Q: The target is a methyltransferase small domain-containing protein from unclassified Theionarchaea, possibly a single domain of it: MLTIHTDPGVYGPEDDTFLLLEALRNEEFSGEGLEIGVGTGFIALNVCHHFKKVTGVDINPRAVELAVTNAHVNHIENVHFFESDLFSRVDGIFDVIICNPPYVPADENVVSVEDVAYHGGEDGRQVIDKFLVQFPQYLAPAGKVYLLQSSLSGIEKTVHTLKKMGFSSVIIARQKLFFEELVVFKIKEEE

The starting nanobody, numbered sequentially like the target, is: QVQLQESGGGLVQAGGSLRLSCATSTHILSISAMAWFRQAPGKEREFVAVLSRRGGITDYANSVKNRFTISRDNAKNTVYLQMNSLKPEDTAVYYCAAETRSYYGGTINYYLNWGQGTQVTVSS

A: All structures and binding effects here are computational predictions, not laboratory measurements.

Q: If we make V50F in the binder's CDR2, do we lose predicted affinity?

A: Yes, it falls. Neither the starting design nor this variant has a reliable pose, so contacts cannot explain why. The starting design remains the template, meaning the best design so far.

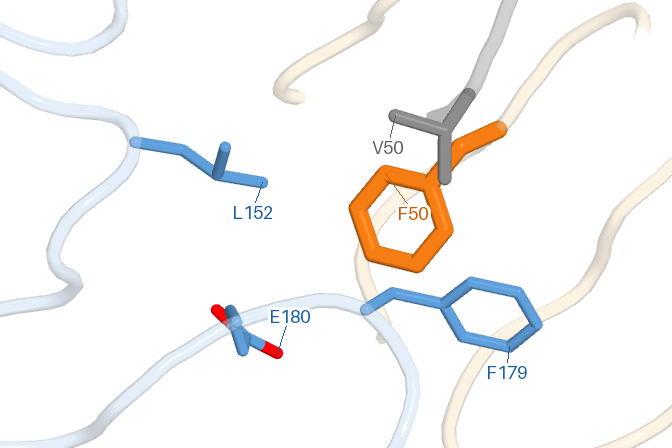
V50F near target Leu152, Phe179 and Glu180, with the old side chain gray, the new one orange and target residues blue. These views use one predicted model apiece and draw its polar contacts as dashes; the text follows the consensus of the predictions, so the two can differ.

Q: How does modelled binding shift with S52Y/I57Y/L112F, across CDR2 and CDR3?

A: It shifts downward. The pose is still uncertain, and none of these aromatic swaps can be blamed individually. The template stays.

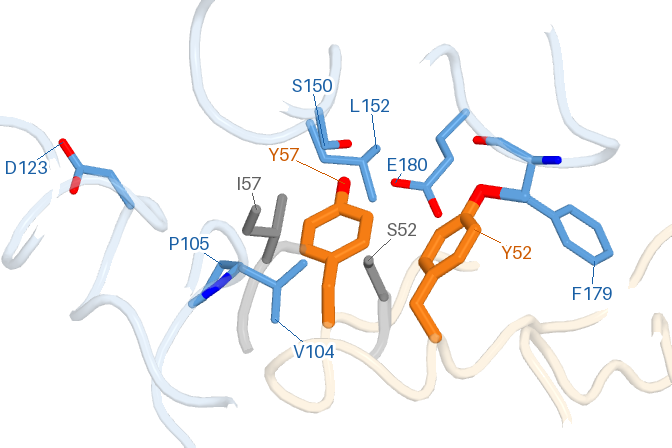
S52Y and I57Y, with target residues including Ser150, Leu152, Phe179 and Glu180.

Q: After Y111K in CDR3, does predicted binding go down?

A: No, it goes up, and this becomes the template. The design now has a credible pose, yet binder Lys111 makes no consistent contact with the target. The benefit may be indirect, perhaps through the loop's shape or charge.

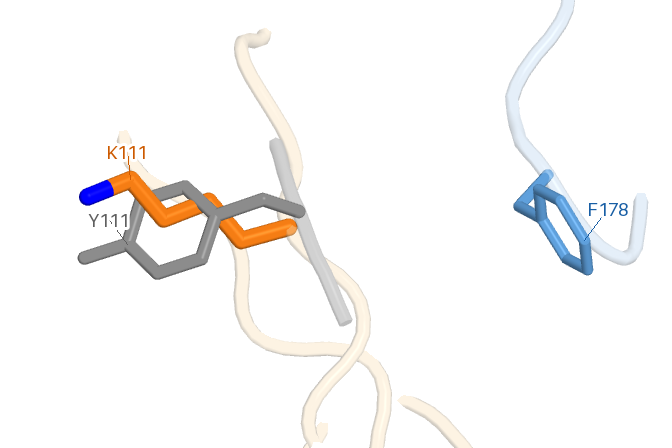
Y111K beside target Phe178.

Q: Is Y103P/T107Y/I108Y, all in CDR3, expected to bind better or worse than the template?

A: Far worse, so it is dropped. In the template, binder Tyr103 rests against target Phe18, and binder Thr107 hydrogen-bonds to target Gln175. Binder Ile108 lies against the target's Asp15, Leu19, Gln175 and Leu177, with a backbone hydrogen bond to Gln175. The variant has no reliable pose. Proline could distort the loop and the tyrosines could crowd it, but their effects are not separated.

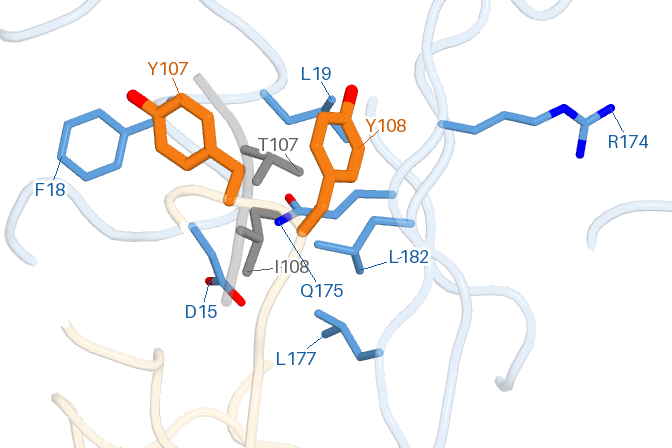
T107Y and I108Y, with target residues including Asp15, Leu19, Gln175 and Leu177.

Q: Does R101F in CDR3 cost us predicted affinity?

A: No, we gain a great deal, and it joins Y111K in the template. Binder Arg101 forms salt bridges with target Asp15 and Glu180 and touches Leu177. Phe101 instead lies against Glu14, Asp15 and Phe18 of the target.

Around it, binder Ser32 and Ser52 gain hydrogen bonds to target Asp15 and Glu180 respectively. Binder Glu99 trades packing on target Phe179 for Leu177, while binder Thr107 loses its bond to Gln175 and binder Ile108 its contact with Leu177. A ring beside target Phe18 seems worth more than the salt bridges, even on this acidic surface.

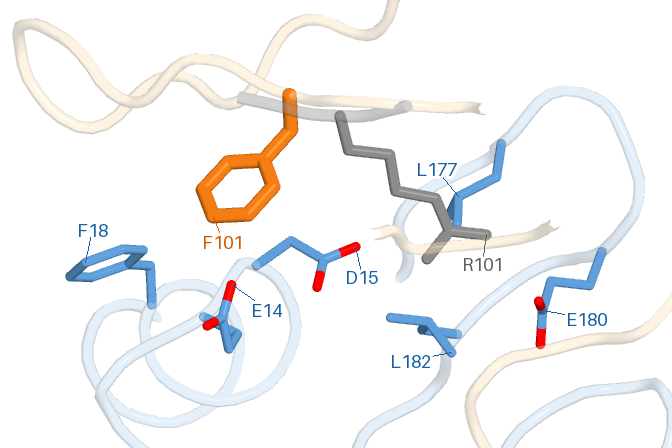
R101F with target residues including Glu14, Asp15, Phe18 and Glu180.

Q: How does computed binding shift, if at all, with V50F on this template?

A: It stays about the same, and the swap is not kept. Binder Val50 touches target Phe179, and the larger Phe50 also reaches target Leu152. However, binder Arg53 loses its salt bridge to target Glu14, which may offset the added hydrophobic contact.

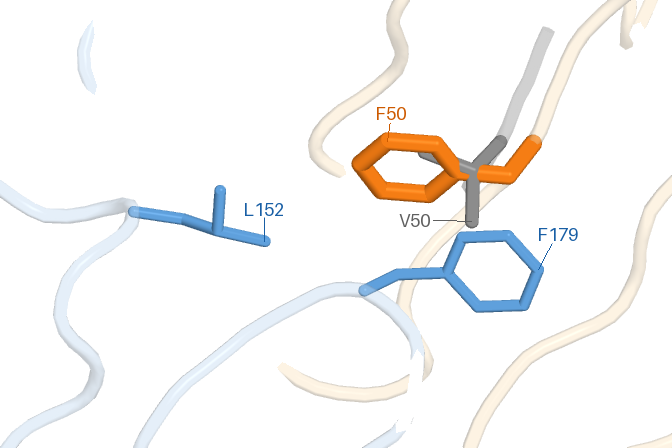
V50F with target Leu152 and Phe179.

Q: Does predicted binding go down after F101A?

A: Yes, it does, so the binder keeps Phe101. Alanine has no lasting hold on the target's Glu14, Asp15 or Phe18. Binder Ser32 loses its hydrogen bond to target Asp15, and binder Tyr103 loses its bond and packing with target Glu22, though binder Arg53 picks up target Tyr11. This suggests the ring both fills space and steadies its neighbors.

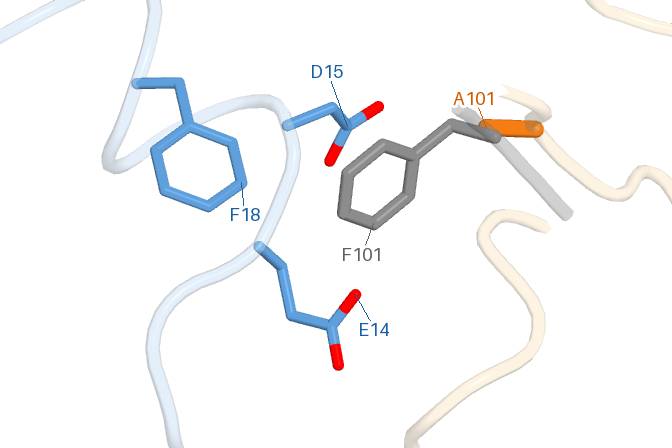
F101A with target Glu14, Asp15 and Phe18.

Q: Should we expect R54I/E99S/Y110W, in CDR2 and CDR3, to bind better or worse?

A: Worse, and the template stays. Binder Arg54 makes a salt bridge to target Asp16 and hydrogen bonds to Asn100 and the Pro101 backbone. Isoleucine offers only packing, against the target's Asp16, Tyr103 and Leu182.

Binder Glu99 lies on target Leu177 and Phe178 and hydrogen-bonds to the Phe178 backbone. Serine removes a like charge near target Glu180, but only grazes Phe178 and Phe179. Binder Trp110 keeps the tyrosine's contacts, and binder Arg53 trades its salt bridge with target Glu14 for packing on Tyr11. The lost polar bonds are a plausible cause, though no swap is isolated.

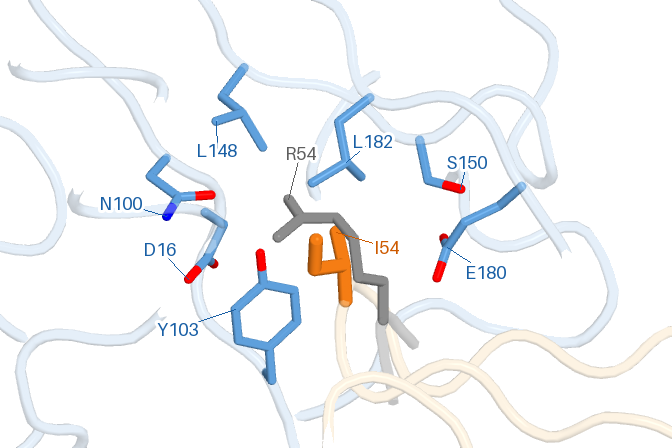
R54I with target residues including Asp16, Asn100, Tyr103 and Leu182.

Q: If we make R54K, do we lose modelled affinity?

A: No, it is roughly maintained, and the template keeps arginine. Binder Lys54 preserves the bonds to target Asp16, Asn100 and Pro101, and packs against Asp16, Tyr103, Leu148 and Leu182 of the target. Binder Arg53 again exchanges its Glu14 salt bridge for contact with Tyr11. Either long, positive side chain appears to suit position 54.

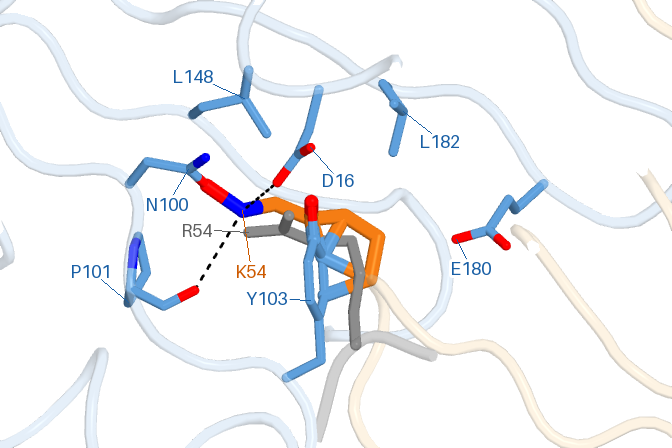
R54K with target residues including Asp16, Asn100 and Pro101.

Q: Which way does predicted binding move with L112I in CDR3?

A: Downward, so the binder keeps Leu112. Both side chains sit against target Phe178 and Phe179, and binder Glu99 even gains contact with Phe179. The contacts do not explain the drop, though isoleucine's branching near the backbone may fit less comfortably.

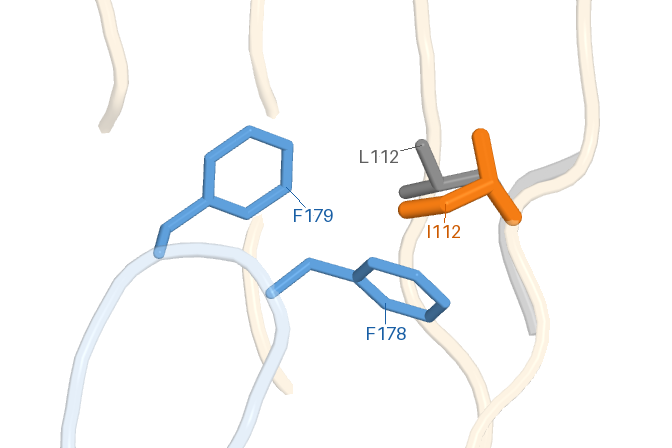
L112I with target Phe178 and Phe179.

Q: After R53Y/E99L/Y110F, does computed binding go down?

A: Yes, steeply, and the template is unchanged. Binder Arg53 has salt bridges to target Glu14 and Asp15 and a hydrogen bond to Tyr11. Binder Glu99 bonds to the target's Phe178 backbone, and binder Tyr110 to target Asp15. The variant has no dependable pose. Each swap removes a charge or hydroxyl used in these bonds, and any could contribute.

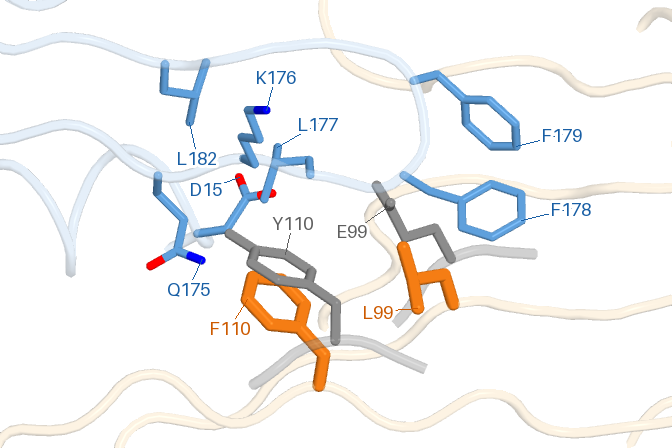
E99L and Y110F, with target residues including Asp15, Gln175, Leu177 and Phe178.

Q: Is R53V/E99M/F101H predicted to bind better or worse than the template?

A: Far worse, so it is discarded. The pose again becomes uncertain. In the binder, Val53 cannot form arginine's salt bridges, Met99 lacks glutamate's carboxylate, and His101 sets a smaller, more polar ring where phenylalanine meets target Phe18. The damage cannot be divided among them.

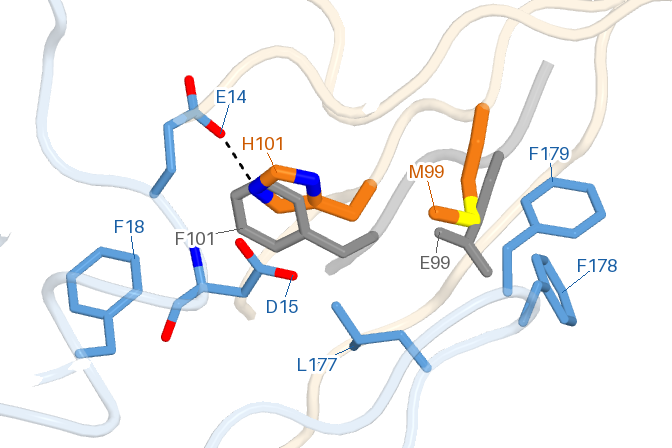
E99M and F101H, with target residues including Asp15, Phe18, Leu177 and Phe178.

Q: If we make S32V/V50F/S52A, in CDR1 and CDR2, do we lose predicted affinity?

A: No, we gain it, and all three swaps enter the template. Binder Ser32 and Ser52 give up their hydrogen bonds to target Asp15 and Glu180. Val32 only brushes the target's Asp15 and Leu177, and Ala52 its Leu152 and Glu180. Binder Phe50 adds target Leu152 to its contact with Phe179.

V50F alone makes little difference on the previous template, so the gain presumably involves the serine swaps or the combination. Small nonpolar groups may suit the edge of this hydrophobic patch, with the hydrogen bonds worth little.

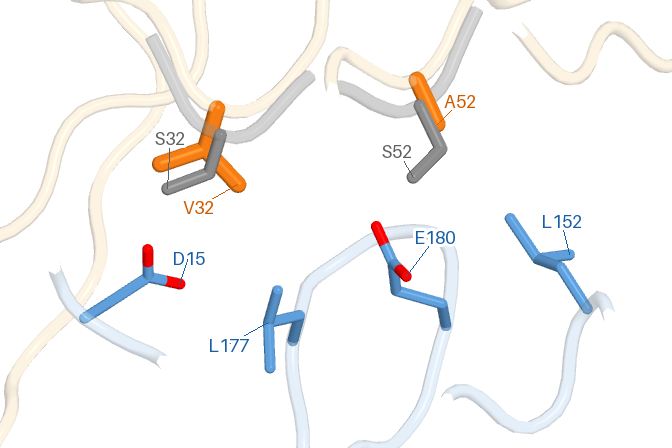
S32V and S52A with target Asp15, Leu152, Leu177 and Glu180.

Q: How does modelled binding shift with F101R?

A: Sharply downward, so binder Phe101 stays. Restoring arginine removes the ring from target Glu14, Asp15 and Phe18, and no reliable pose remains. This supports the idea that the site favors aromatic packing over charge pairing.

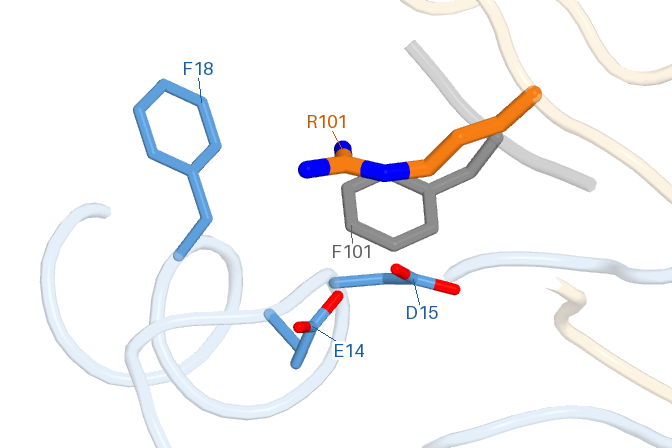
F101R with target Glu14, Asp15 and Phe18.

Q: Does predicted binding go down with Y110W alone?

A: Yes, and the swap is rejected. Binder Tyr110 hydrogen-bonds to target Asp15 and nestles against Asp15, Gln175, Leu177 and Phe178. Tryptophan retains only Leu177 and Phe178, although binder Arg72 gains a hydrogen bond to target Tyr103. Tryptophan does reach Asp15 in the earlier combined trial, so the larger ring may simply span this site less reliably.

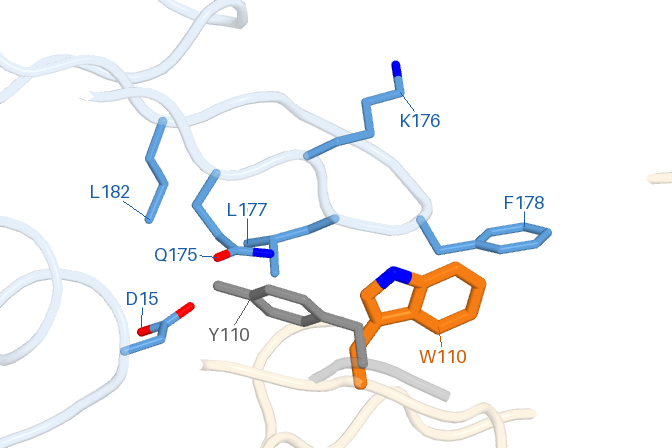
Y110W with target residues including Asp15, Gln175, Leu177 and Phe178.

Q: Is R54Y expected to bind better or worse?

A: Worse, so the binder keeps Arg54. Its salt bridge to target Asp16 and hydrogen bond to Asn100 give way to packing against the target's Tyr11, Tyr103 and Tyr118. The pose moves, and binder Arg53 loses its packing on target Glu14. Given the lysine result, positive charge seems more useful here than aromatic contact.

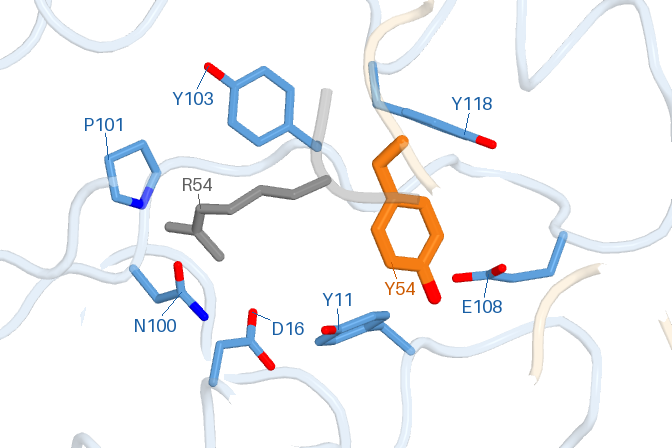
R54Y with target residues including Tyr11, Asp16, Asn100, Tyr103 and Tyr118.

Q: If we make E99Y, do we lose computed affinity?

A: Yes, a great deal, and the template stands. Binder Glu99 fits against target Leu177 and Phe178 and bonds to the Phe178 backbone, while the variant has no trustworthy pose. Tyrosine may be too bulky or unable to reproduce that bond. Every variant replacing this glutamate fares worse, though only this trial isolates the position.

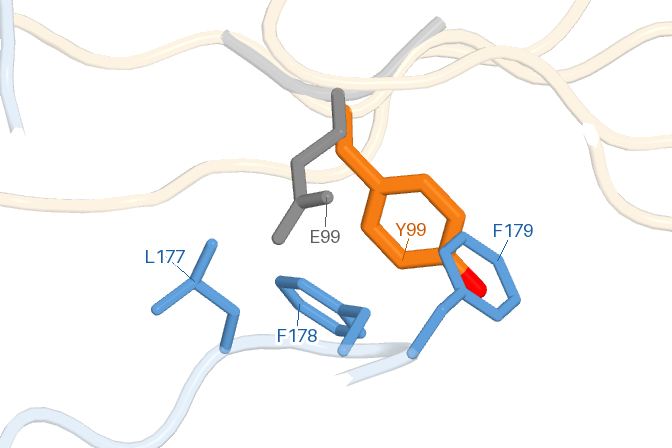
E99Y laid onto the earlier design's pose, with target Leu177, Phe178 and Phe179.

Q: Which design comes out best overall?

A: The one carrying S32V/V50F/S52A/R101F/Y111K, which has a confidently modelled interface and is predicted to bind far better than the start. Its sequence is: QVQLQESGGGLVQAGGSLRLSCATSTHILSIVAMAWFRQAPGKEREFVAFLARRGGITDYANSVKNRFTISRDNAKNTVYLQMNSLKPEDTAVYYCAAETFSYYGGTINYKLNWGQGTQVTVSS

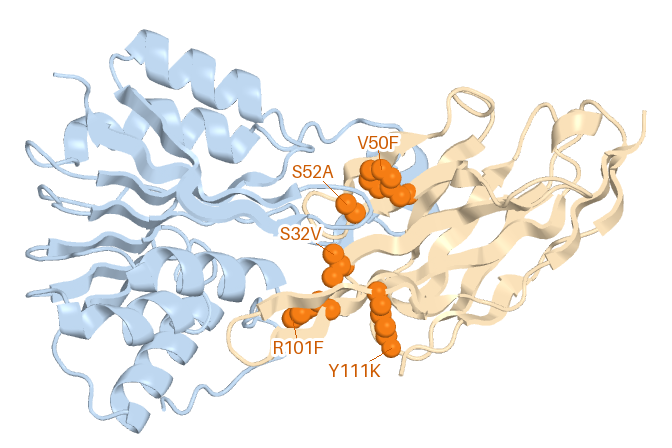
The final complex, with the target pale blue, the binder pale orange and side chains that differ from the start as orange spheres.

Q: What does this target want from a binder?

A: The predictions favor a hydrophobic cradle for the target's Phe178 and Phe179 loop. Binder Ala33, Ala35, Phe37, Phe47, Phe50 and Leu112 surround Phe179, while binder Phe50 and Ile57 cover target Leu152. Binder Glu99 secures the loop through its backbone.

Along the target helix bearing Asp15, Phe18, Leu19 and Glu22, they favor binder Phe101, Tyr103 and Ile108, with binder Tyr110 linking target Asp15 to Leu177 and Phe178. Positive charge appears to belong at binder position 53, facing target Glu14 and Asp15, and at 54, where arginine or lysine meets target Asp16. Binder Val32 and Ala52 are favored together with Phe50, and Lys111 helps without a steady contact.

In the binder, the predictions argue against arginine or alanine at 101, tyrosine at 54 or 99, tryptophan at 110 and isoleucine at 112. They also discourage changing several contact residues at once when that strips away their charged or hydrogen-bonding groups.